The surface this antibody Fv covers is mostly helical, with hydrophobic side chains lying among glutamates and a loop along one edge. It belongs to a hemerythrin-like domain-containing protein from Betaproteobacteria. All structures and binding effects described here come from computation, not experiment.

Target sequence: MAVRVHWDNNYDTGVEVVDARHRQIVAHCNALADCIDHPEGGAAGDRQFDETLAVLMALARESFSIKEVLLAEGGSHEVDDLRFEGEEFDFLASEIMTTENFERIELQSFLALWWRGHLVGAANKFRSLGRQRSVVSDRQ

Starting Fv: VH: EVKLVESGGGLVKPGGSLKLSCTASGITFSKVLMSWVRQIPEKRLEWVASIDRKGNTYYPDSVKGRFTISRDNVRNILYLQMSSLRSEDTALYYCARGPFMRYWGQGTLVTVSS VL: DIVMTQAAFSNPVTLGTSASISCRSTKSLLYSNWLNYVYWYLQKPGQSPQLLIYQGVLRASGVPDRFSSSGSGTDFTLRISRVEAEDVGVYYCAQQRMGTATFGGGTKLEIK

Folding the sequences together gives this model.
Amino acid sequence: MAVRVHWDNNYDTGVEVVDARHRQIVAHCNALADCIDHPEGGAAGDRQFDETLAVLMALARESFSIKEVLLAEGGSHEVDDLRFEGEEFDFLASEIMTTENFERIELQSFLALWWRGHLVGAANKFRSLGRQRSVVSDRQ
Amino acid sequence: EVKLVESGGGLVKPGGSLKLSCTASGITFSKVLMSWVRQIPEKRLEWVASIDRKGNTYYPDSVKGRFTISRDNVRNILYLQMSSLRSEDTALYYCARGPFMRYWGQGTLVTVSS
Amino acid sequence: DIVMTQAAFSNPVTLGTSASISCRSTKSLLYSNWLNYVYWYLQKPGQSPQLLIYQGVLRASGVPDRFSSSGSGTDFTLRISRVEAEDVGVYYCAQQRMGTATFGGGTKLEIK
């Protein structure tokens, strides 16, 4: 069964560019779910899924690039953890995509589960960094 | 369709060496993590080596320094070079594909005995 | 080091009833990305292991929905509703992430 991600306040990082990209990623996870639940037949349906997935992967790469820069500039010790998560995502998603032995529902479910978890973790990292920097700024 | 076929098992004396092969088809071999997992006669499964798409290798302490995993991305062959073999290395050796170990071969039997 | 612990045998079950198989890890398998890195495999007699559950809760293709996994952190349960004769075998839990893995000792499902 396709998995939908409903936006939750726990996903908000407080950094506009990050949150905007995360919302786009969630929207594309849900667009893939639409492809599963309301399939268009034949080659047209296959192209729609593949095109949506390609956009999701591009958004993901952009999102990791932006978050990496922001955490590194902030001096976060969690930069390496984020880099590892980005590498893991790309590796796992590429594994599923390149085998063609996984059902599209398996790929959609993985992406939805993975991003939902990642969004919570990323929000925690950025809110923690933002609070730290705000406190320092107020003292100065 | 993914197919994994192991070969190179056999009888070997303690202290000896053996090289296992796993031929992979139905996948983009260069982009996948590959693993060796052995099954001890007591039905226990034990992971023994992995190699990721970047060439990084991983081993548990039980085989580290004695086993070497490698891959030939041109021929789509995974290797396990085993040396300093011990009786406790006796097992059926499977290759498995991916971080999920989604696909497994049928295994090749290694027997370490005097 | 992470140790995965399973009982060697399930409680015997009657065909058509539910079975549960427990797995415990010595360290949390729930990481900062809110994913549980636990996997379940079935090895039927004379066969290679087959993947049942990946990434904590996701069923592999071809696995019936009567198989489900639950739990988080250190305690995990595989549940089989409406057990069938074909479900006989040894069930393994495993922890794995990016190239390393540790298997539990396996639990043999017994039918009355």

Heavy- and light-chain residues carry the prefixes H: and L:, and target residues carry none. Numbering runs sequentially along each chain.

The first round changes H:Arg53 to Val and L:Trp34 to Tyr. The arginine grazes Asp90 and Ser94, while the tryptophan rests on Gly117 and Val120. Once both edits are in the sequence, affinity is predicted to be higher, and this design becomes the current lead. H:Val53 remains peripheral, but L:Tyr34 keeps the old packing, adds Gly121 and hydrogen-bonds to Asn124. Glycines leave room for a ring to lie against a helix, and the hydroxyl may anchor it, though either edit could be responsible.

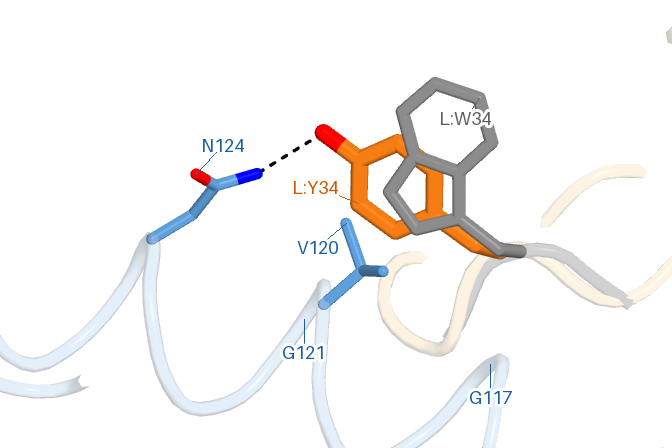
L:Trp34 to Tyr beside Gly117, Val120, Gly121 and Asn124, with the old side chain gray, the new one orange and target residues blue. Here and below, any dashes link polar atoms that lie close in one sampled model; a bond that most other predictions lack is treated as absent in the text.

Round two changes H:Leu33 to Tyr and H:Phe100 to Tyr. The leucine packs against Phe91 and makes a backbone hydrogen bond with Glu95; the phenylalanine meets Phe102 and Phe110. The model returns essentially unaltered binding, so the lead stands. H:Tyr33 lies against Phe91 and Glu95, while H:Tyr100 retains only Phe110. Hydrogen bonds form and break elsewhere, suggesting an even trade.

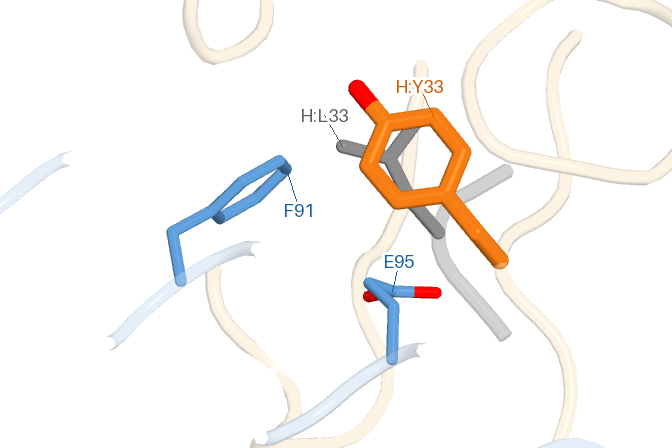
H:Leu33 to Tyr, with Phe91 and Glu95.

Round three changes L:Gln55 to Arg and L:Ser61 to Ala. The glutamine touches Phe110 and Leu113, and the serine hydrogen-bonds to Glu106. Predicted affinity after these edits is sharply reduced, and both are dropped. The binder shifts, L:Arg55 forms a salt bridge with Glu88, and L:Ala61 has no stable partner. One ion pair probably cannot replace both the hydrophobic packing and the serine's bonds.

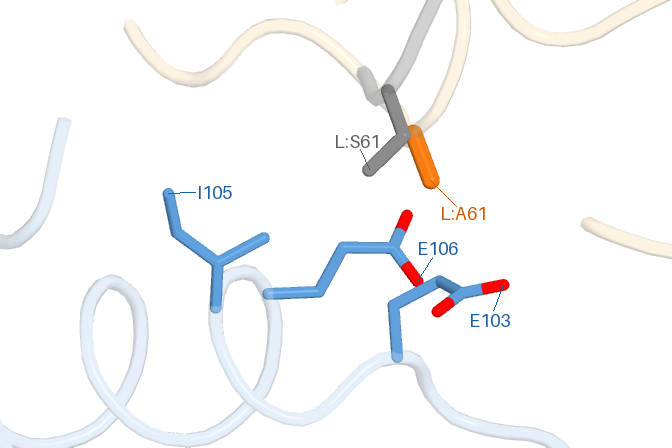
L:Ser61 to Ala, with Glu103, Ile105 and Glu106.

Round four pairs H:Leu33 to Tyr, at the Phe91 and Glu95 contact, with L:Tyr54 to Trp. This framework tyrosine packs against Glu106 and Phe110 and hydrogen-bonds to the Glu106 backbone. Swap these in and the binder is expected to bind much like the current lead, which stays. H:Tyr33 preserves the leucine's contacts, and L:Trp54 reaches Phe102 but gives up the hydrogen bond. Larger rings seem tolerated here without reward.

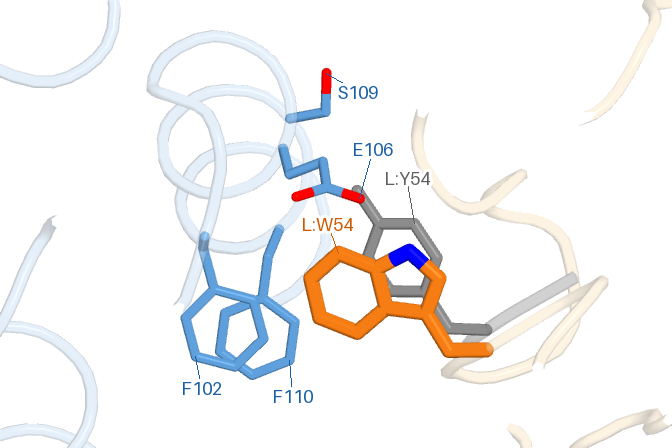
L:Tyr54 to Trp, with Phe102, Glu106, Ser109 and Phe110.

Round five changes L:Ser32 to Tyr and L:Gln55 to Phe. The serine hydrogen-bonds to Glu85 and Lys125, and the glutamine lies against Phe110 and Leu113. With both in place, computed affinity is lower, and neither is kept. L:Tyr32 packs on Phe84 and Glu85 and bonds to Glu88 instead, while L:Phe55 holds only Phe110. Losing the serine's two polar links, or the Leu113 contact, may explain the decline.

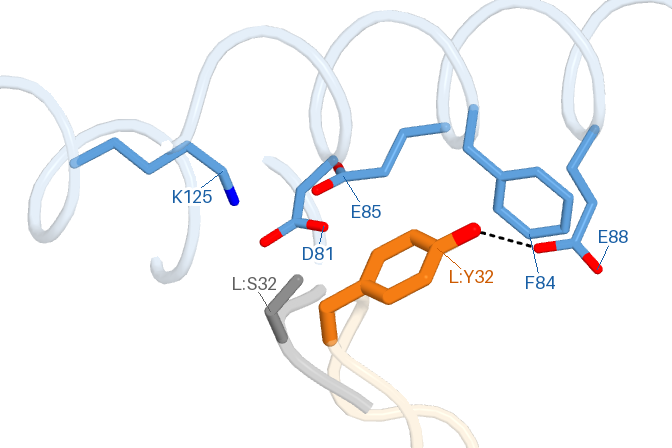
L:Ser32 to Tyr, with Asp81, Phe84, Glu85, Glu88 and Lys125.

Round six changes H:Lys31 to Asn and L:Gln55 to Tyr. The lysine touches Thr98 and makes a backbone hydrogen bond with Asn101; the glutamine again starts from Phe110 and Leu113. The model predicts improved binding, and the pair joins the current lead. In a shifted pose, H:Asn31 only brushes Phe91, and H:Lys54 gains a salt bridge with Glu87. L:Tyr55 packs against Leu92, Phe110 and Leu113 while hydrogen-bonding to Glu88. Tyrosine plausibly serves both the hydrophobic patch and its acidic rim, where arginine and phenylalanine each served one, although the accompanying edits differed.

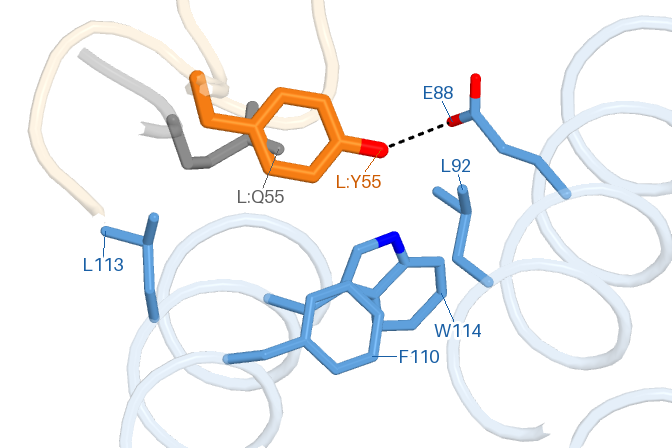
L:Gln55 to Tyr, with Glu88, Leu92, Phe110, Leu113 and Trp114.

Round seven changes H:Lys54 to Arg and L:Ser61 to Ala. The lysine pairs with Glu87, while the serine nestles against Asn101 through Glu103 and hydrogen-bonds to Glu103 and Glu106. Modelled affinity afterward is reduced, so the lead is retained. H:Arg54 loses the salt bridge despite keeping the charge, and L:Ala61 merely rests on Glu103. Both designs with this alanine have declined, suggesting that the serine hydroxyl matters.

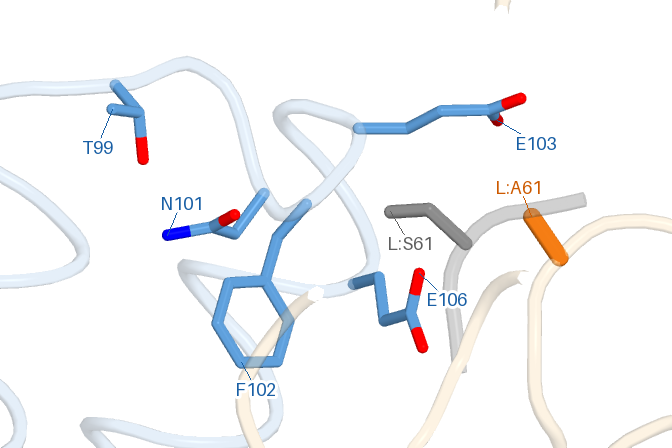
L:Ser61 to Ala, with Thr99, Asn101, Phe102, Glu103 and Glu106.

Round eight changes H:Pro99 to Ile and L:Tyr37 to Asn. The proline sits on Phe91 and Leu92, and the tyrosine both packs against and hydrogen-bonds to Glu88. Make these swaps and the Fv ends up a far weaker binder in the prediction, so they are set aside. The pose moves, and H:Ile99 keeps the packing and adds a backbone hydrogen bond with Glu95. L:Asn37 scarcely reaches Glu88, making the shorter side chain the likelier cause.

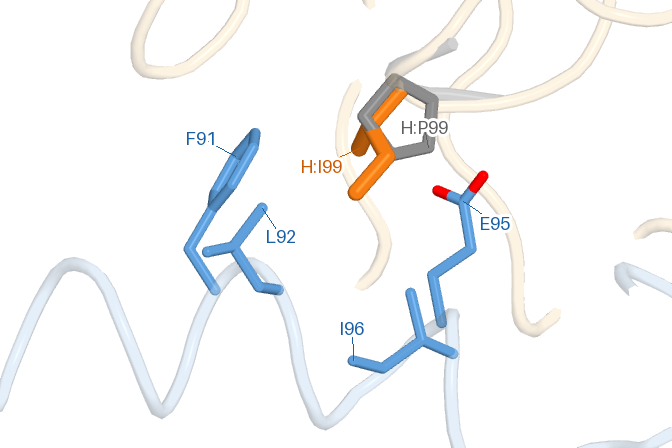
H:Pro99 to Ile, with Phe91, Leu92, Glu95 and Ile96, the old binder overlaid on the new pose.

Round nine changes L:Tyr34 to Gln and L:Leu58 to Tyr. The tyrosine covers Gly117, Val120 and Gly121 and bonds to Asn124; the leucine touches Ser109, Phe110 and Leu113. Once these are introduced, predicted affinity is about unchanged, and the lead stays. L:Gln34 loses Gly121 and Asn124, and L:Tyr58 keeps only Phe110. The binder repositions, and new contacts, including a salt bridge from H:Asp52 to Arg83, may compensate.

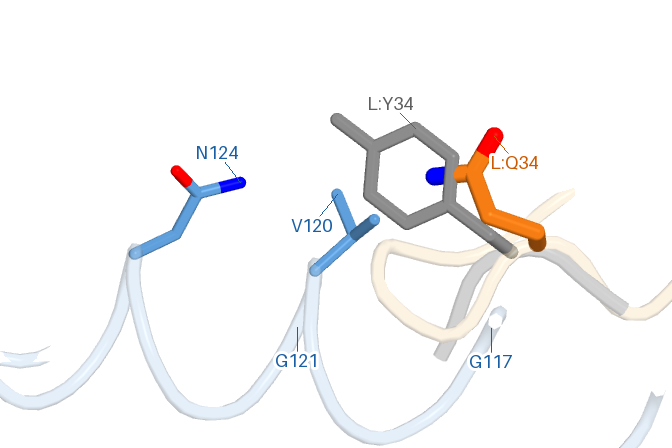
L:Tyr34 to Gln, with Gly117, Val120, Gly121 and Asn124.

Round ten changes H:Arg97 to Glu and H:Pro99 to Ile. The arginine lightly touches Glu95, and the proline rests on Phe91 and Leu92. The model reports improved binding, and both edits enter the current lead. H:Glu97 hydrogen-bonds to Asn101, though it sits near the like-charged Glu95. H:Ile99 packs on Leu92 and again bonds to Glu95 through its backbone, which can donate a hydrogen bond as proline's cannot. These bonds, with new heavy-chain contacts at Ser94, Thr98 and Thr99, may outweigh the repulsion. The result also points to L:Asn37 as the problem in round eight.

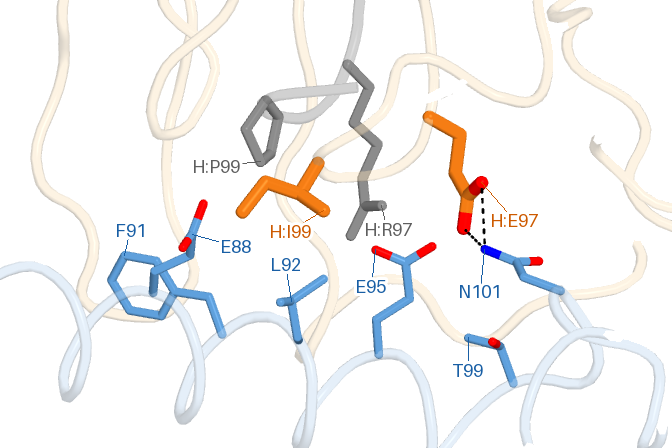
H:Pro99 to Ile and H:Arg97 to Glu, with Glu88, Phe91, Leu92, Glu95, Thr99 and Asn101.

Round eleven changes H:Arg102 to Val and L:Asn33 to Tyr. The arginine packs against Asn101, bonds to its backbone and forms a salt bridge with Glu106; the asparagine touches Glu85. Computed affinity after the pair is greatly reduced, and it is discarded. H:Val102 keeps only the packing, while L:Tyr33 meets Val120, which L:Tyr34 loses. The missing arginine bonds and the rearranged light-chain loop could both contribute.

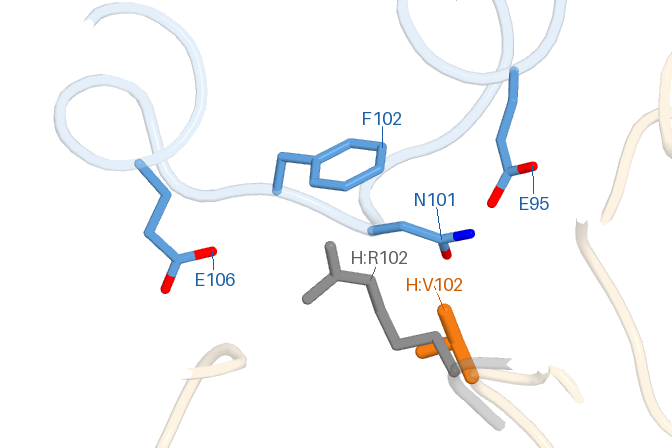
H:Arg102 to Val, with Glu95, Asn101, Phe102 and Glu106.

Round twelve changes H:Val32 to Lys and L:Met98 to Asp. The valine skims Glu95 and Thr99, whereas the methionine spans Phe84, Glu87, Glu88 and Phe91. Swap in both and the model yields a much weaker binder, leaving the lead in place. H:Lys32 hydrogen-bonds to Thr98, but L:Asp98 retains just a faint contact with Phe84. A short carboxylate probably suits neither the aromatic rings nor the neighboring acids.

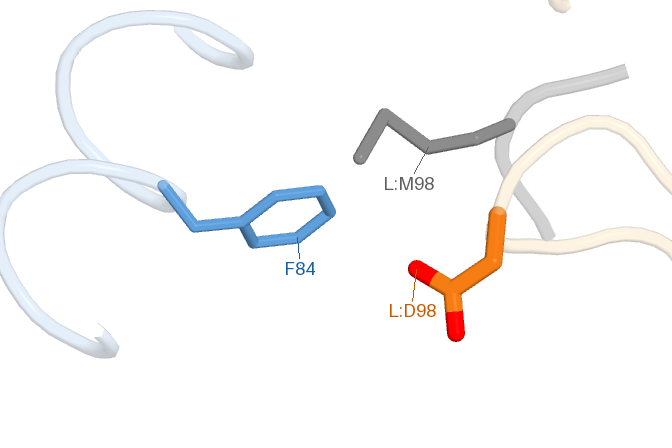
L:Met98 to Asp, with Phe84, the old binder overlaid on the new pose.

Round thirteen changes H:Ile99 to Trp and L:Tyr54 to Phe. The isoleucine engages Leu92 and Glu95, and the tyrosine packs on Phe110 and Glu106, hydrogen-bonding to the latter. With these in the sequence, expected affinity is roughly the same, and the lead holds. H:Trp99 adds Glu88 and Phe91, while L:Phe54 keeps its packing without the hydrogen bond. The added surface may offset that loss and the loss of the H:Lys54 salt bridge.

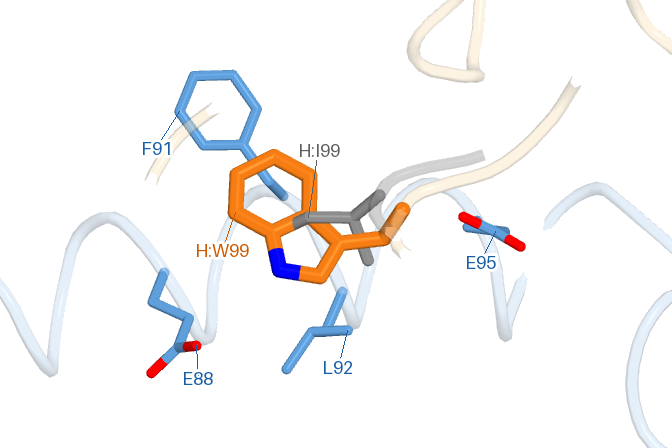
H:Ile99 to Trp, with Glu88, Phe91, Leu92 and Glu95.

Round fourteen changes H:Val32 to Ala and H:Arg102 to Ala. The valine is marginal, near Glu95 and Thr99, while the arginine links Asn101 and Glu106. The model predicts severely impaired binding, and neither edit is adopted. H:Ala32 has no lasting contact, H:Ala102 hardly meets Asn101, and L:Tyr54 lets go of Glu106. Both replacements of this arginine accompany large losses, suggesting that it secures this edge of the site, though neither was tested alone.

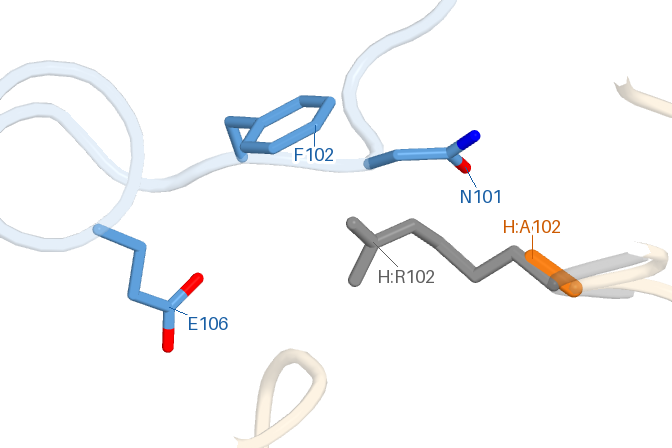
H:Arg102 to Ala, with Asn101, Phe102 and Glu106.

The best design is the lead from round ten, carrying H:Asn31, H:Val53, H:Glu97, H:Ile99, L:Tyr34 and L:Tyr55. It is predicted to bind far better than the starting Fv, with a confidently modelled interface.

Final Fv: VH: EVKLVESGGGLVKPGGSLKLSCTASGITFSNVLMSWVRQIPEKRLEWVASIDVKGNTYYPDSVKGRFTISRDNVRNILYLQMSSLRSEDTALYYCAEGIFMRYWGQGTLVTVSS VL: DIVMTQAAFSNPVTLGTSASISCRSTKSLLYSNYLNYVYWYLQKPGQSPQLLIYYGVLRASGVPDRFSSSGSGTDFTLRISRVEAEDVGVYYCAQQRMGTATFGGGTKLEIK

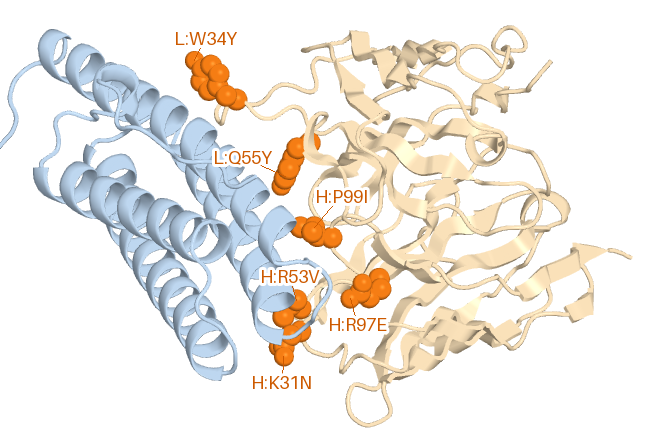
The final complex, with the target pale blue, the binder pale orange and side chains that differ from the start as orange spheres.

For this target, the predictions favor hydrophobic cover combined with polar anchors on the glutamates. Glu88 suits tyrosines at L:37 and L:55, the second also covering Phe110. Glu106 and the adjoining loop suit arginine at H:102 and serine at L:61. Phe84 and Phe91 call for a long nonpolar side chain such as L:Met98, and Leu92 and Glu95 for a hydrophobic residue with a free backbone NH at H:99. L:Ser32 and H:Lys54 supply further polar links, while H:33, L:34 and L:54 appear more tolerant.

Since every edit came paired, these assignments remain inferences. The predictions argue against shortening the anchors on Glu88 and Glu106, removing the L:61 hydroxyl, placing an acid at L:98, or giving up packing at L:55 for a salt bridge.